The starting design is a 113-residue nanobody modelled against the outer membrane lipoprotein carrier protein LolA from Weeksella virosa. All three of its binding loops, CDR1, CDR2 and CDR3, reach the target, with some help from the framework.

Target sequence: MKKLAILFLVLLATFSLAQNRMSYNEIINFKKSVKTEMNKINTFSATFTETKHLSFLKKPTVSKGKFYLQNPNKVLWQYTSPSKTSVIFVDNKITLKQANKSKTTDLSRQKNFAQLNALIIGSFNGDLFDNPAFESDFYTNTKGFLVRLMPKSKTAKKYLKRIELQFDKQVDMVSEVKLIEPSNDYTQILFSNKSINPNISPSIFRP

Starting nanobody: QVQLVESGGGLVQPGRSLRLSCAASGYEIFLSRSAWYRQAPGKQRELVASIHVNENTNYADSVKGRFTISRDNGKNTVYLQMNSLKPEDTAVYYCNVYYGPYWGQGTQVTVSS

Predicted starting complex, target first:
Amino acid sequence: MKKLAILFLVLLATFSLAQNRMSYNEIINFKKSVKTEMNKINTFSATFTETKHLSFLKKPTVSKGKFYLQNPNKVLWQYTSPSKTSVIFVDNKITLKQANKSKTTDLSRQKNFAQLNALIIGSFNGDLFDNPAFESDFYTNTKGFLVRLMPKSKTAKKYLKRIELQFDKQVDMVSEVKLIEPSNDYTQILFSNKSINPNISPSIFRP
Amino acid sequence: QVQLVESGGGLVQPGRSLRLSCAASGYEIFLSRSAWYRQAPGKQRELVASIHVNENTNYADSVKGRFTISRDNGKNTVYLQMNSLKPEDTAVYYCNVYYGPYWGQGTQVTVSS
Repeated sequence: MKKLAILFLVLLATFSLAQNRMSYNEIINFKKSVKTEMNKINTFSATFTETKHLSFLKKPTVSKGKFYLQNPNKVLWQYTSPSKTSVIFVDNKITLKQANKSKTTDLSRQKNFAQLNALIIGSFNGDLFDNPAFESDFYTNTKGFLVRLMPKSKTAKKYLKRIELQFDKQVDMVSEVKLIEPSNDYTQILFSNKSINPNISPSIFRP
Repeated sequence: QVQLVESGGGLVQPGRSLRLSCAASGYEIFLSRSAWYRQAPGKQRELVASIHVNENTNYADSVKGRFTISRDNGKNTVYLQMNSLKPEDTAVYYCNVYYGPYWGQGTQVTVSS
């Protein structure tokens, strides 16, 4: 009797901590808050930790670096660990830089990847939530606000199960991005040491 | 129309080396992770090696220290260097890119005396 009651209470606690669906008014207020805060941002920087959870590996793999944004559409992922690699998004192009080599491609020829880049930028400016390619669900949790984006098309669903965006309670820049595949393998990106409107040399976005 | 074409397989004696290639067209391999899988007769397909956008590599325990995944983004090609081959490495090897259901046709590797 006591062991069953304790187990039942533990199960209830775990279910209640998952997330709470936001009401219509809460969604409207959240979207307005995100847009208001993003309109104040010209530049942004953060430290990021990227963790890949692959079902065939016993331990997740970890990459670390610095993230830079210059509105409206300049992004740099500067990996520093385990190796130095820069991924630059500028003017609908993506450039990979490693040591003394670089390669650039036009995102218009890589439509699935262009959608992902637009979601990342859109999470910073609040326009993401009305993207017609995705169905959006909005939740509150102990960390703040969670947005789930599910692709609508059958083709897109073959590559992406959903995207989860975590915002903190103060509703500033996104603090966590999770990309979940149909296999349930996923990539988690955590932002820390966030800086709003820092001085950023334009040269760091140069391919 | 993404295409992946594996090559470089063959019949080799134990202890020898092979280098597999996966040439991609219609997709830029630097955009996402690339991977090599293998499937032996009567077994499930298993991941052998993967390479991240930032060049971070991961290997199955059974091949670690013997196999090396690499890529040449300029040639749009992924490689698997297989050293110290063993009979248990006998399988069809498949190339895959993470960002889609794109698979190659496979290349047979047979390790026997």

Residues are numbered sequentially along each chain, not by an antibody scheme. CDR1 rests on a strand surface around LolA's Ile94 and Leu96, CDR2 spreads across target Lys52, Ser63, Tyr79 and Gln98, and CDR3 meets target Phe113, Tyr159 and Glu181. Every structure and every effect on binding described here is computed, not measured. Each mutant is compared with the parent sequence, the best design up to that point, and all edits are to the nanobody.

The edit p.Phe30Pro replaces a CDR1 ring that lies against LolA's Ile94, Leu96, Lys103 and Thr105. Predicted affinity is far lower, and the mutant has no reliable binding pose. Proline probably covers too little of this largely nonpolar patch, and it may also distort the loop.

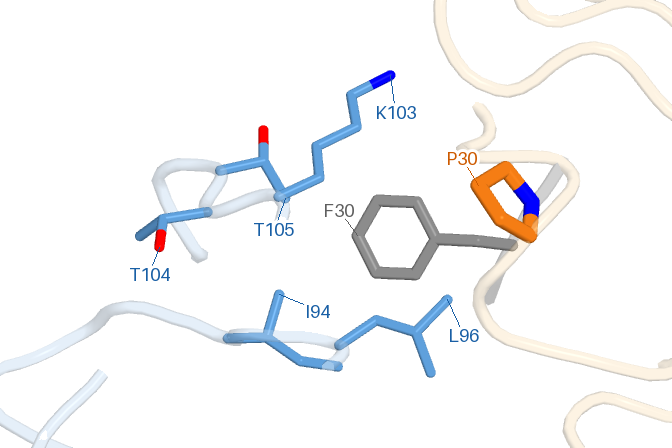
The site of p.Phe30Pro near Ile94, Leu96, Lys103 and Thr105, with the old side chain in gray, the new one in orange and target residues in blue. These views use one predicted model apiece and draw its polar contacts as dashes; the text goes by what most predictions agree on, which may be fewer bonds.

Next door, p.Leu31Phe changes a residue that touches target Ile94, Thr105, Gln110 and Phe113. The result is much lower predicted affinity, with no trustworthy placement on LolA. Both side chains are hydrophobic, so shape is the likely issue: a rigid ring may not fit where leucine does.

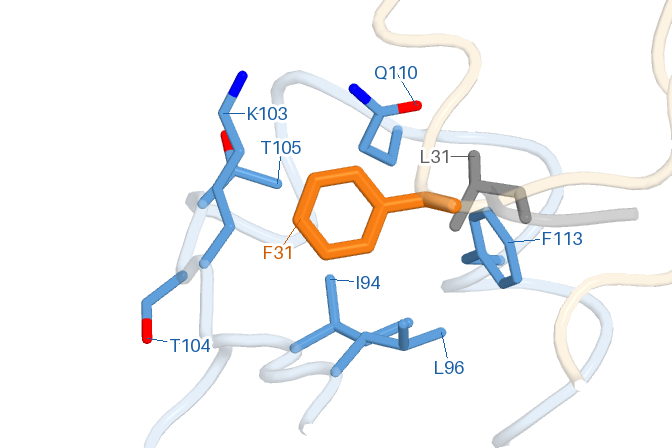
The edit p.Leu31Phe among target Ile94, Thr105, Gln110 and Phe113.

With p.Phe30Val, the ring over LolA's Ile94 and Leu96 gives way to a short, branched side chain. Again predicted affinity is far lower and the pose is uncertain. Valine is nonpolar too, which suggests that this position also needs reach and surface area.

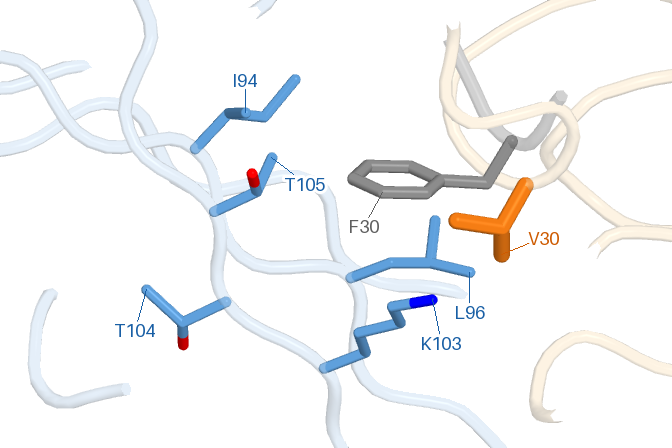
The edit p.Phe30Val beside target Ile94, Leu96, Lys103 and Thr105.

In CDR3, p.Tyr98Arg alters a residue that leans on target Glu181. This mutant has much lower predicted affinity and no dependable pose. Although arginine could in principle pair with the glutamate, the site seems to prefer an aromatic ring to a flexible, charged chain.

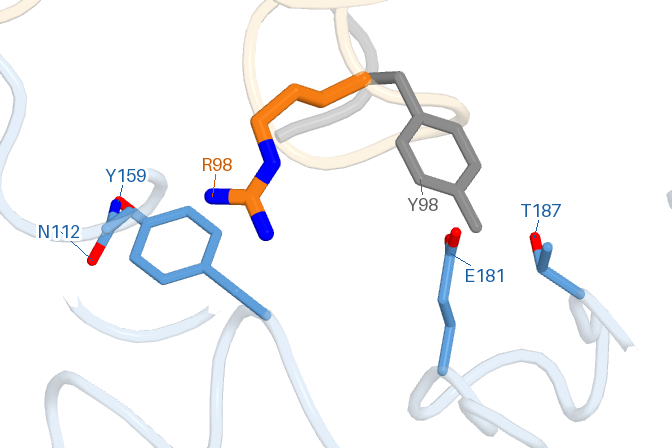
The edit p.Tyr98Arg near target Asn112, Tyr159 and Glu181.

Further along that loop, p.Pro101Thr removes a proline resting against LolA's Tyr159. Predicted affinity comes out far lower, and the complex cannot be modelled with confidence. Proline may both stack on the tyrosine and hold CDR3 in shape, roles that threonine would fill poorly.

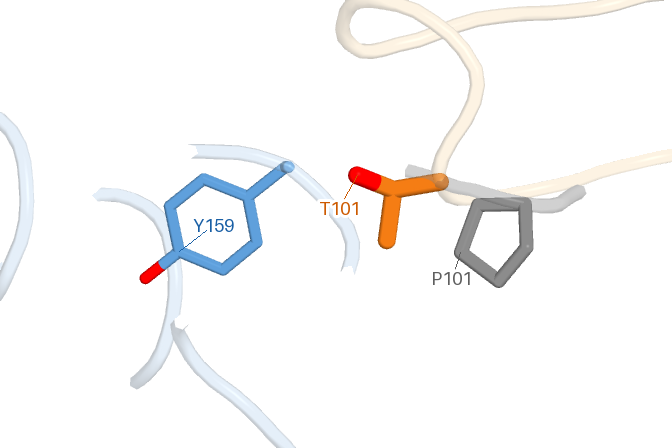
The edit p.Pro101Thr next to target Tyr159.

The CDR2 edit p.Glu55Leu replaces a glutamate that lies against target Gln98 and hydrogen-bonds to it. Predicted affinity is higher, and this mutant becomes the parent sequence. Leucine keeps the packing without the hydrogen bond, while the nanobody's Arg33 moves close to the similarly charged target Lys52. A plausible explanation is that shielding a carboxylate from water costs more than its bond repays.

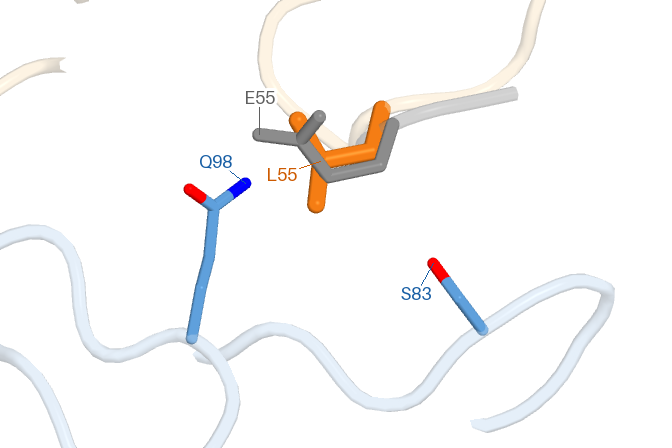
The edit p.Glu55Leu near target Ser83 and Gln98.

The pair p.Leu55Gly + p.Asn56Arg changes that leucine on target Gln98, along with an asparagine that hydrogen-bonds to LolA's Ser63 and touches its Pro82. Far lower predicted affinity follows, with no convincing pose. Glycine may give up packing and loosen the loop, or arginine may crowd the site, but their effects cannot be separated.

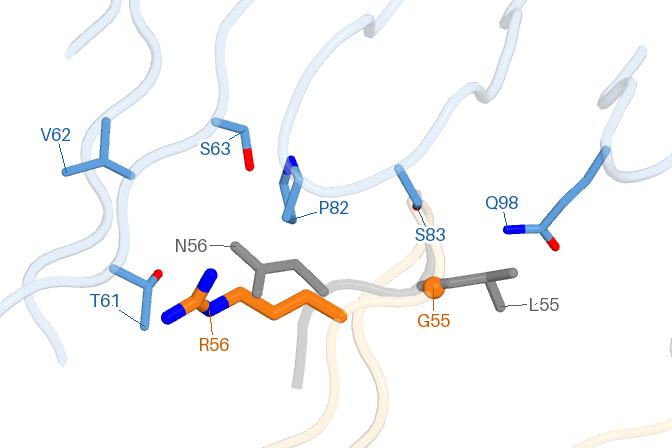
The edits p.Leu55Gly + p.Asn56Arg with target Ser63, Pro82 and Gln98.

Back in CDR3, p.Tyr98Trp enlarges the ring that contacts target Glu181. Predicted affinity is essentially unchanged, so the parent sequence stays. Tryptophan packs against LolA's Tyr159 and hydrogen-bonds to its backbone, apparently an even trade for the Glu181 contact.

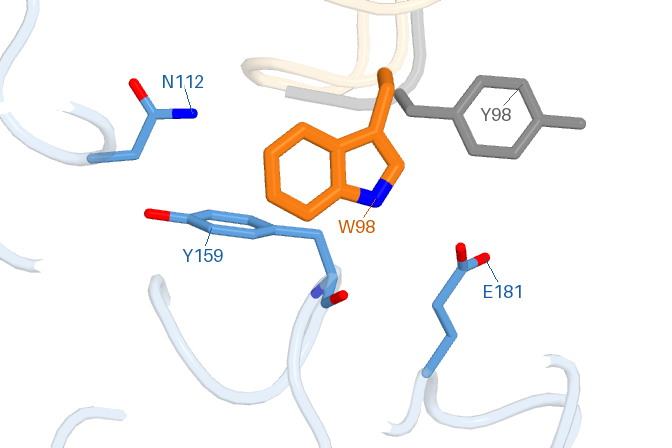
The edit p.Tyr98Trp beside target Asn112, Tyr159 and Glu181.

In CDR1, p.Phe30Trp substitutes for the phenylalanine on target Ile94, Leu96, Lys103 and Thr105. Predicted affinity is far higher, and the edit joins the parent sequence. Tryptophan keeps those partners and adds target Thr104, so its broader ring probably covers the strands more fully. Elsewhere the nanobody's Leu47, Asn56 and Asn58 gain contacts, while its Glu28 and Asn73 let go of target Lys103. The Glu28 salt bridge thus appears dispensable.

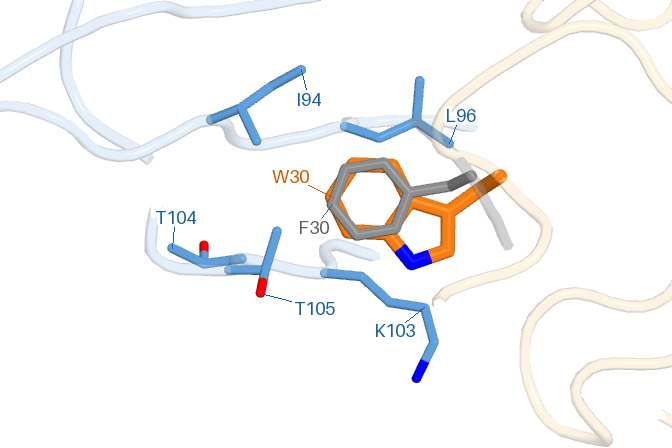
The edit p.Phe30Trp over target Ile94, Leu96, Lys103, Thr104 and Thr105.

The mutant p.Trp30Phe + p.Arg33Tyr reverses that edit and also replaces a CDR1 arginine that forms a salt bridge with LolA's Glu181 while sitting near its Lys52. Here predicted affinity is lower. Tyr33 packs on the lysine and hydrogen-bonds to the glutamate, and the nanobody's Glu28 regains its salt bridge, but Phe30 misses target Thr104 and Tyr98 leaves target Tyr159. The smaller ring at position 30 could account for the decline, leaving the effect of Tyr33 unknown.

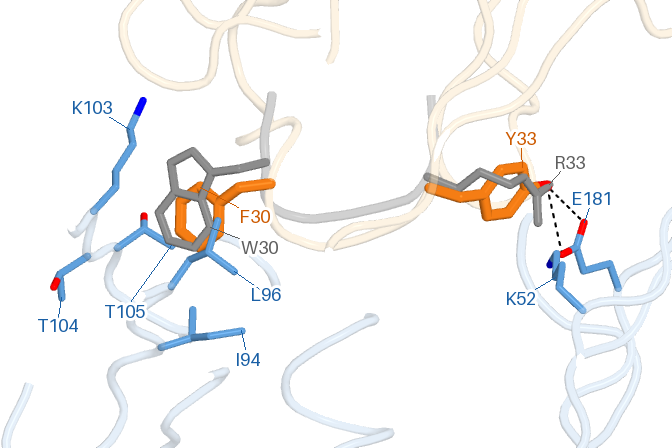
The edits p.Trp30Phe + p.Arg33Tyr with target Lys52, Ile94, Leu96, Thr104 and Glu181.

In p.Asn58Ala + p.Tyr98Trp, the CDR2 asparagine being replaced touches target Leu57 and Thr61 and hydrogen-bonds to the backbone of target Lys59. The CDR3 tyrosine by now contacts LolA's Glu181 and Tyr159, bonding to the latter's backbone. The pair gives higher predicted affinity, and both edits are carried forward. Ala58 only grazes the target, whereas Trp98 keeps the tyrosine's contacts and adds target Leu179, and the nanobody's Pro101 returns to target Tyr159. Fuller CDR3 packing may help, but tryptophan alone was neutral in an earlier parent sequence, so neither edit can claim the gain.

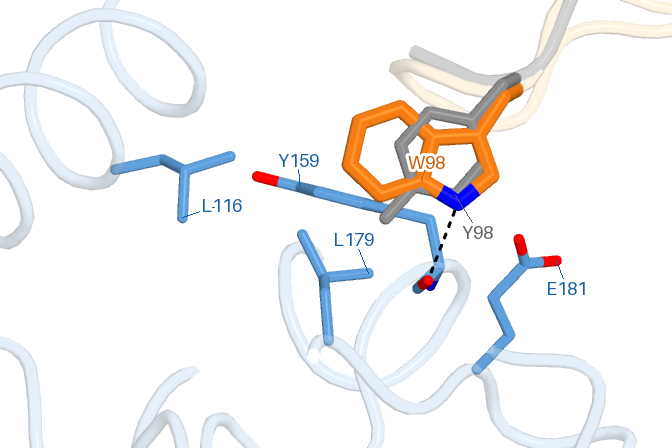
The edit p.Tyr98Trp among target Leu116, Tyr159, Leu179 and Glu181.

The edit p.Trp30Asn puts a small amide in place of the ring spanning LolA's Ile94, Leu96 and Lys103 to Thr105. Predicted affinity is much lower, and no pose is reliable. As with proline and valine, lost coverage is the probable cause, compounded here by a polar group facing nonpolar side chains.

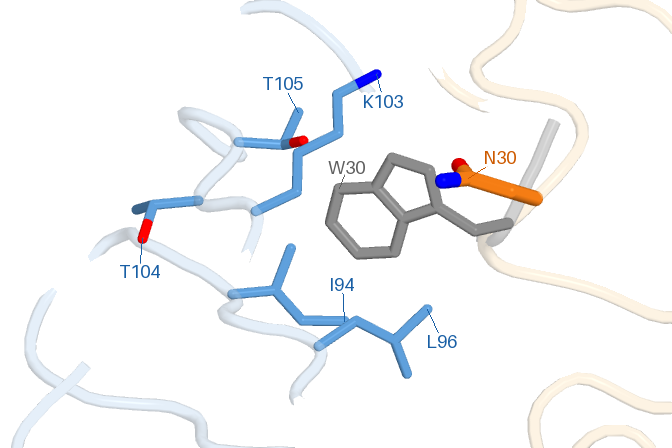
The edit p.Trp30Asn near target Ile94, Leu96 and Lys103 to Thr105.

In CDR2, p.Thr57Ser trims a residue that only brushes target Thr61. There is no appreciable change in predicted affinity, and the edit is not kept. Serine makes the same marginal contact, so the missing methyl group seems to matter little.

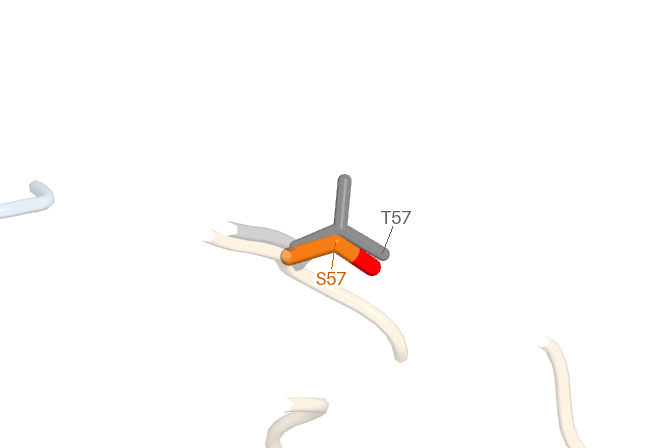
The edit p.Thr57Ser, with no target residue close enough to be drawn.

The pair p.Tyr27Arg + p.Asn54Arg replaces a CDR1 tyrosine with no lasting target contact and a well-connected CDR2 asparagine. The latter hydrogen-bonds to LolA's Ser63, packs on its Tyr79 and Thr85, and bonds through the backbone to its Ser83. Predicted affinity is far lower, with the pose in doubt. Arginine may be too long for the asparagine's niche, though Tyr27 could also matter by supporting its own loop.

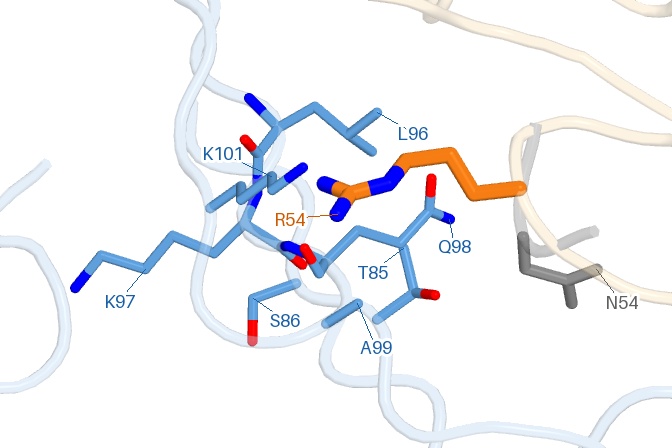
The edit p.Asn54Arg, with the mutant laid onto the parent sequence's pose, near target Thr85, Leu96, Lys97 and Gln98.

With p.Ser50Gln + p.Tyr99Phe, the residues changed are a CDR2 serine just within reach of target Leu54 and a CDR3 tyrosine against target Asn112 and Phe113. Predicted affinity holds about level, and the parent sequence is retained. Gln50 packs on LolA's Lys52 and Leu54, while the nanobody's Leu47 loses that leucine. Phe99 stays on target Phe113 and swaps Asn112 for Leu116 and Tyr159. Gains and losses may simply cancel.

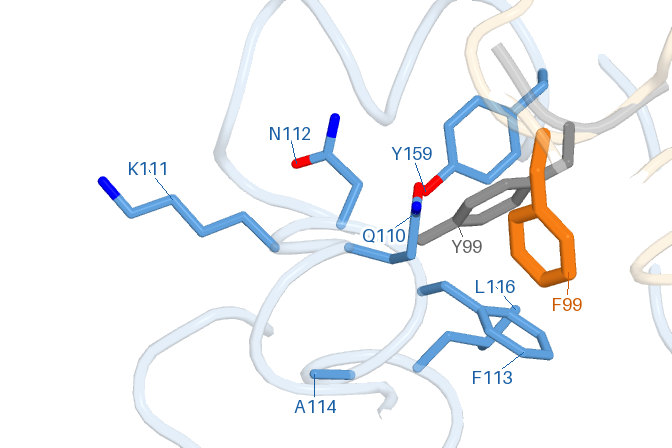
The edit p.Tyr99Phe among target Asn112, Phe113, Leu116 and Tyr159.

The edit p.Asn56Glu changes a CDR2 residue that touches LolA's Pro82 and hydrogen-bonds to its Ser63 and Val62 backbone. This mutant's predicted affinity is lower. Yet glutamate keeps those interactions and adds a salt bridge to target Lys52 and a hydrogen bond to target Thr61, with only the contact between nanobody Leu47 and target Leu54 lost. The contacts do not explain the result, although burying a charge may be costly.

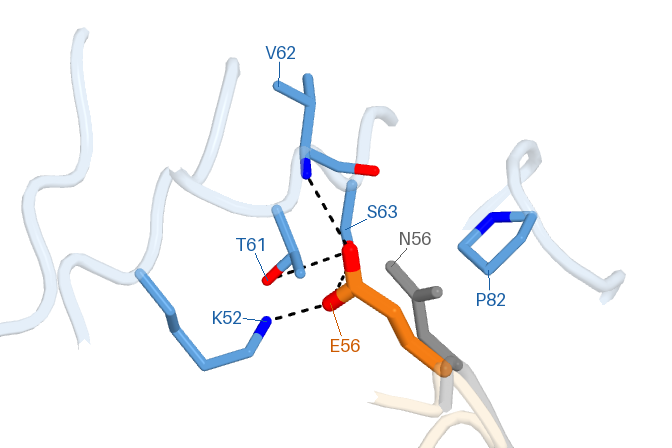
The edit p.Asn56Glu with target Lys52, Thr61, Val62, Ser63 and Pro82.

In p.Val53Leu + p.Trp98Met, the CDR2 valine bonds through its backbone to target Gln98, and the CDR3 tryptophan sits against target Tyr159, Leu179 and Glu181. Together the edits give lower predicted affinity. Leu53 preserves the backbone bond, but Met98 makes only glancing contact with LolA's Asn112 and Tyr159, and the nanobody's Asn73 loses a hydrogen bond to target Gln98. Losing the ring is the likelier cause, though neither edit is tested alone.

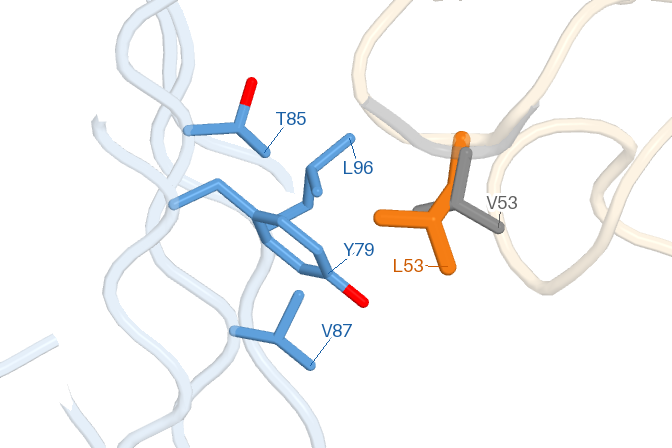
The edit p.Val53Leu near target Tyr79, Thr85, Val87 and Leu96.

The best design overall is p.Phe30Trp + p.Glu55Leu + p.Asn58Ala + p.Tyr98Trp. Its predicted affinity is far higher than that of the starting design, and its interface is modelled with confidence.

Final nanobody: QVQLVESGGGLVQPGRSLRLSCAASGYEIWLSRSAWYRQAPGKQRELVASIHVNLNTAYADSVKGRFTISRDNGKNTVYLQMNSLKPEDTAVYYCNVWYGPYWGQGTQVTVSS

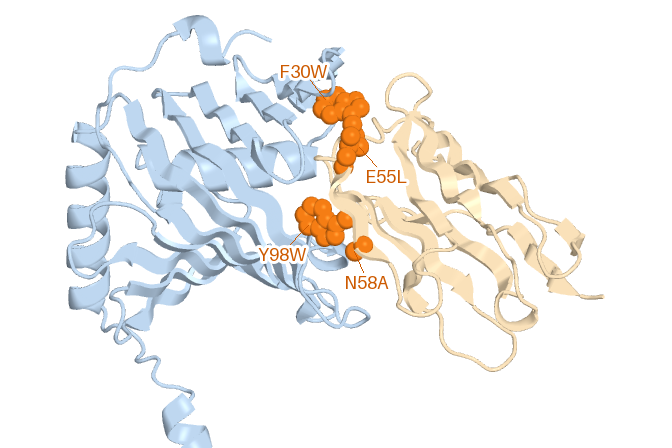
The whole final complex, with LolA in pale blue, the nanobody in pale orange and the side chains that differ from the start as orange spheres.

Against LolA, the predictions favor above all a large aromatic at nanobody position 30, ideally tryptophan, covering the strands around target Ile94 and Leu96. Beside it, Leu31 is preferred to phenylalanine. In CDR3 they favor tryptophan or tyrosine at position 98, facing target Tyr159 and Glu181, and proline at 101. An aromatic at 99 rests on target Phe113 in both forms examined.

In CDR2, the predictions favor leucine over glutamate at position 55 and support keeping the compact, neutral asparagines at 54 and 56 that bond to target Ser63, though the evidence for 54 comes from a paired edit. Positions 50, 57 and 58 look more forgiving. The changes to avoid are smaller side chains at 30, nonaromatic ones at 98, and new charges within the interface: every mutant that introduces one has lower predicted affinity, even when it forms a salt bridge.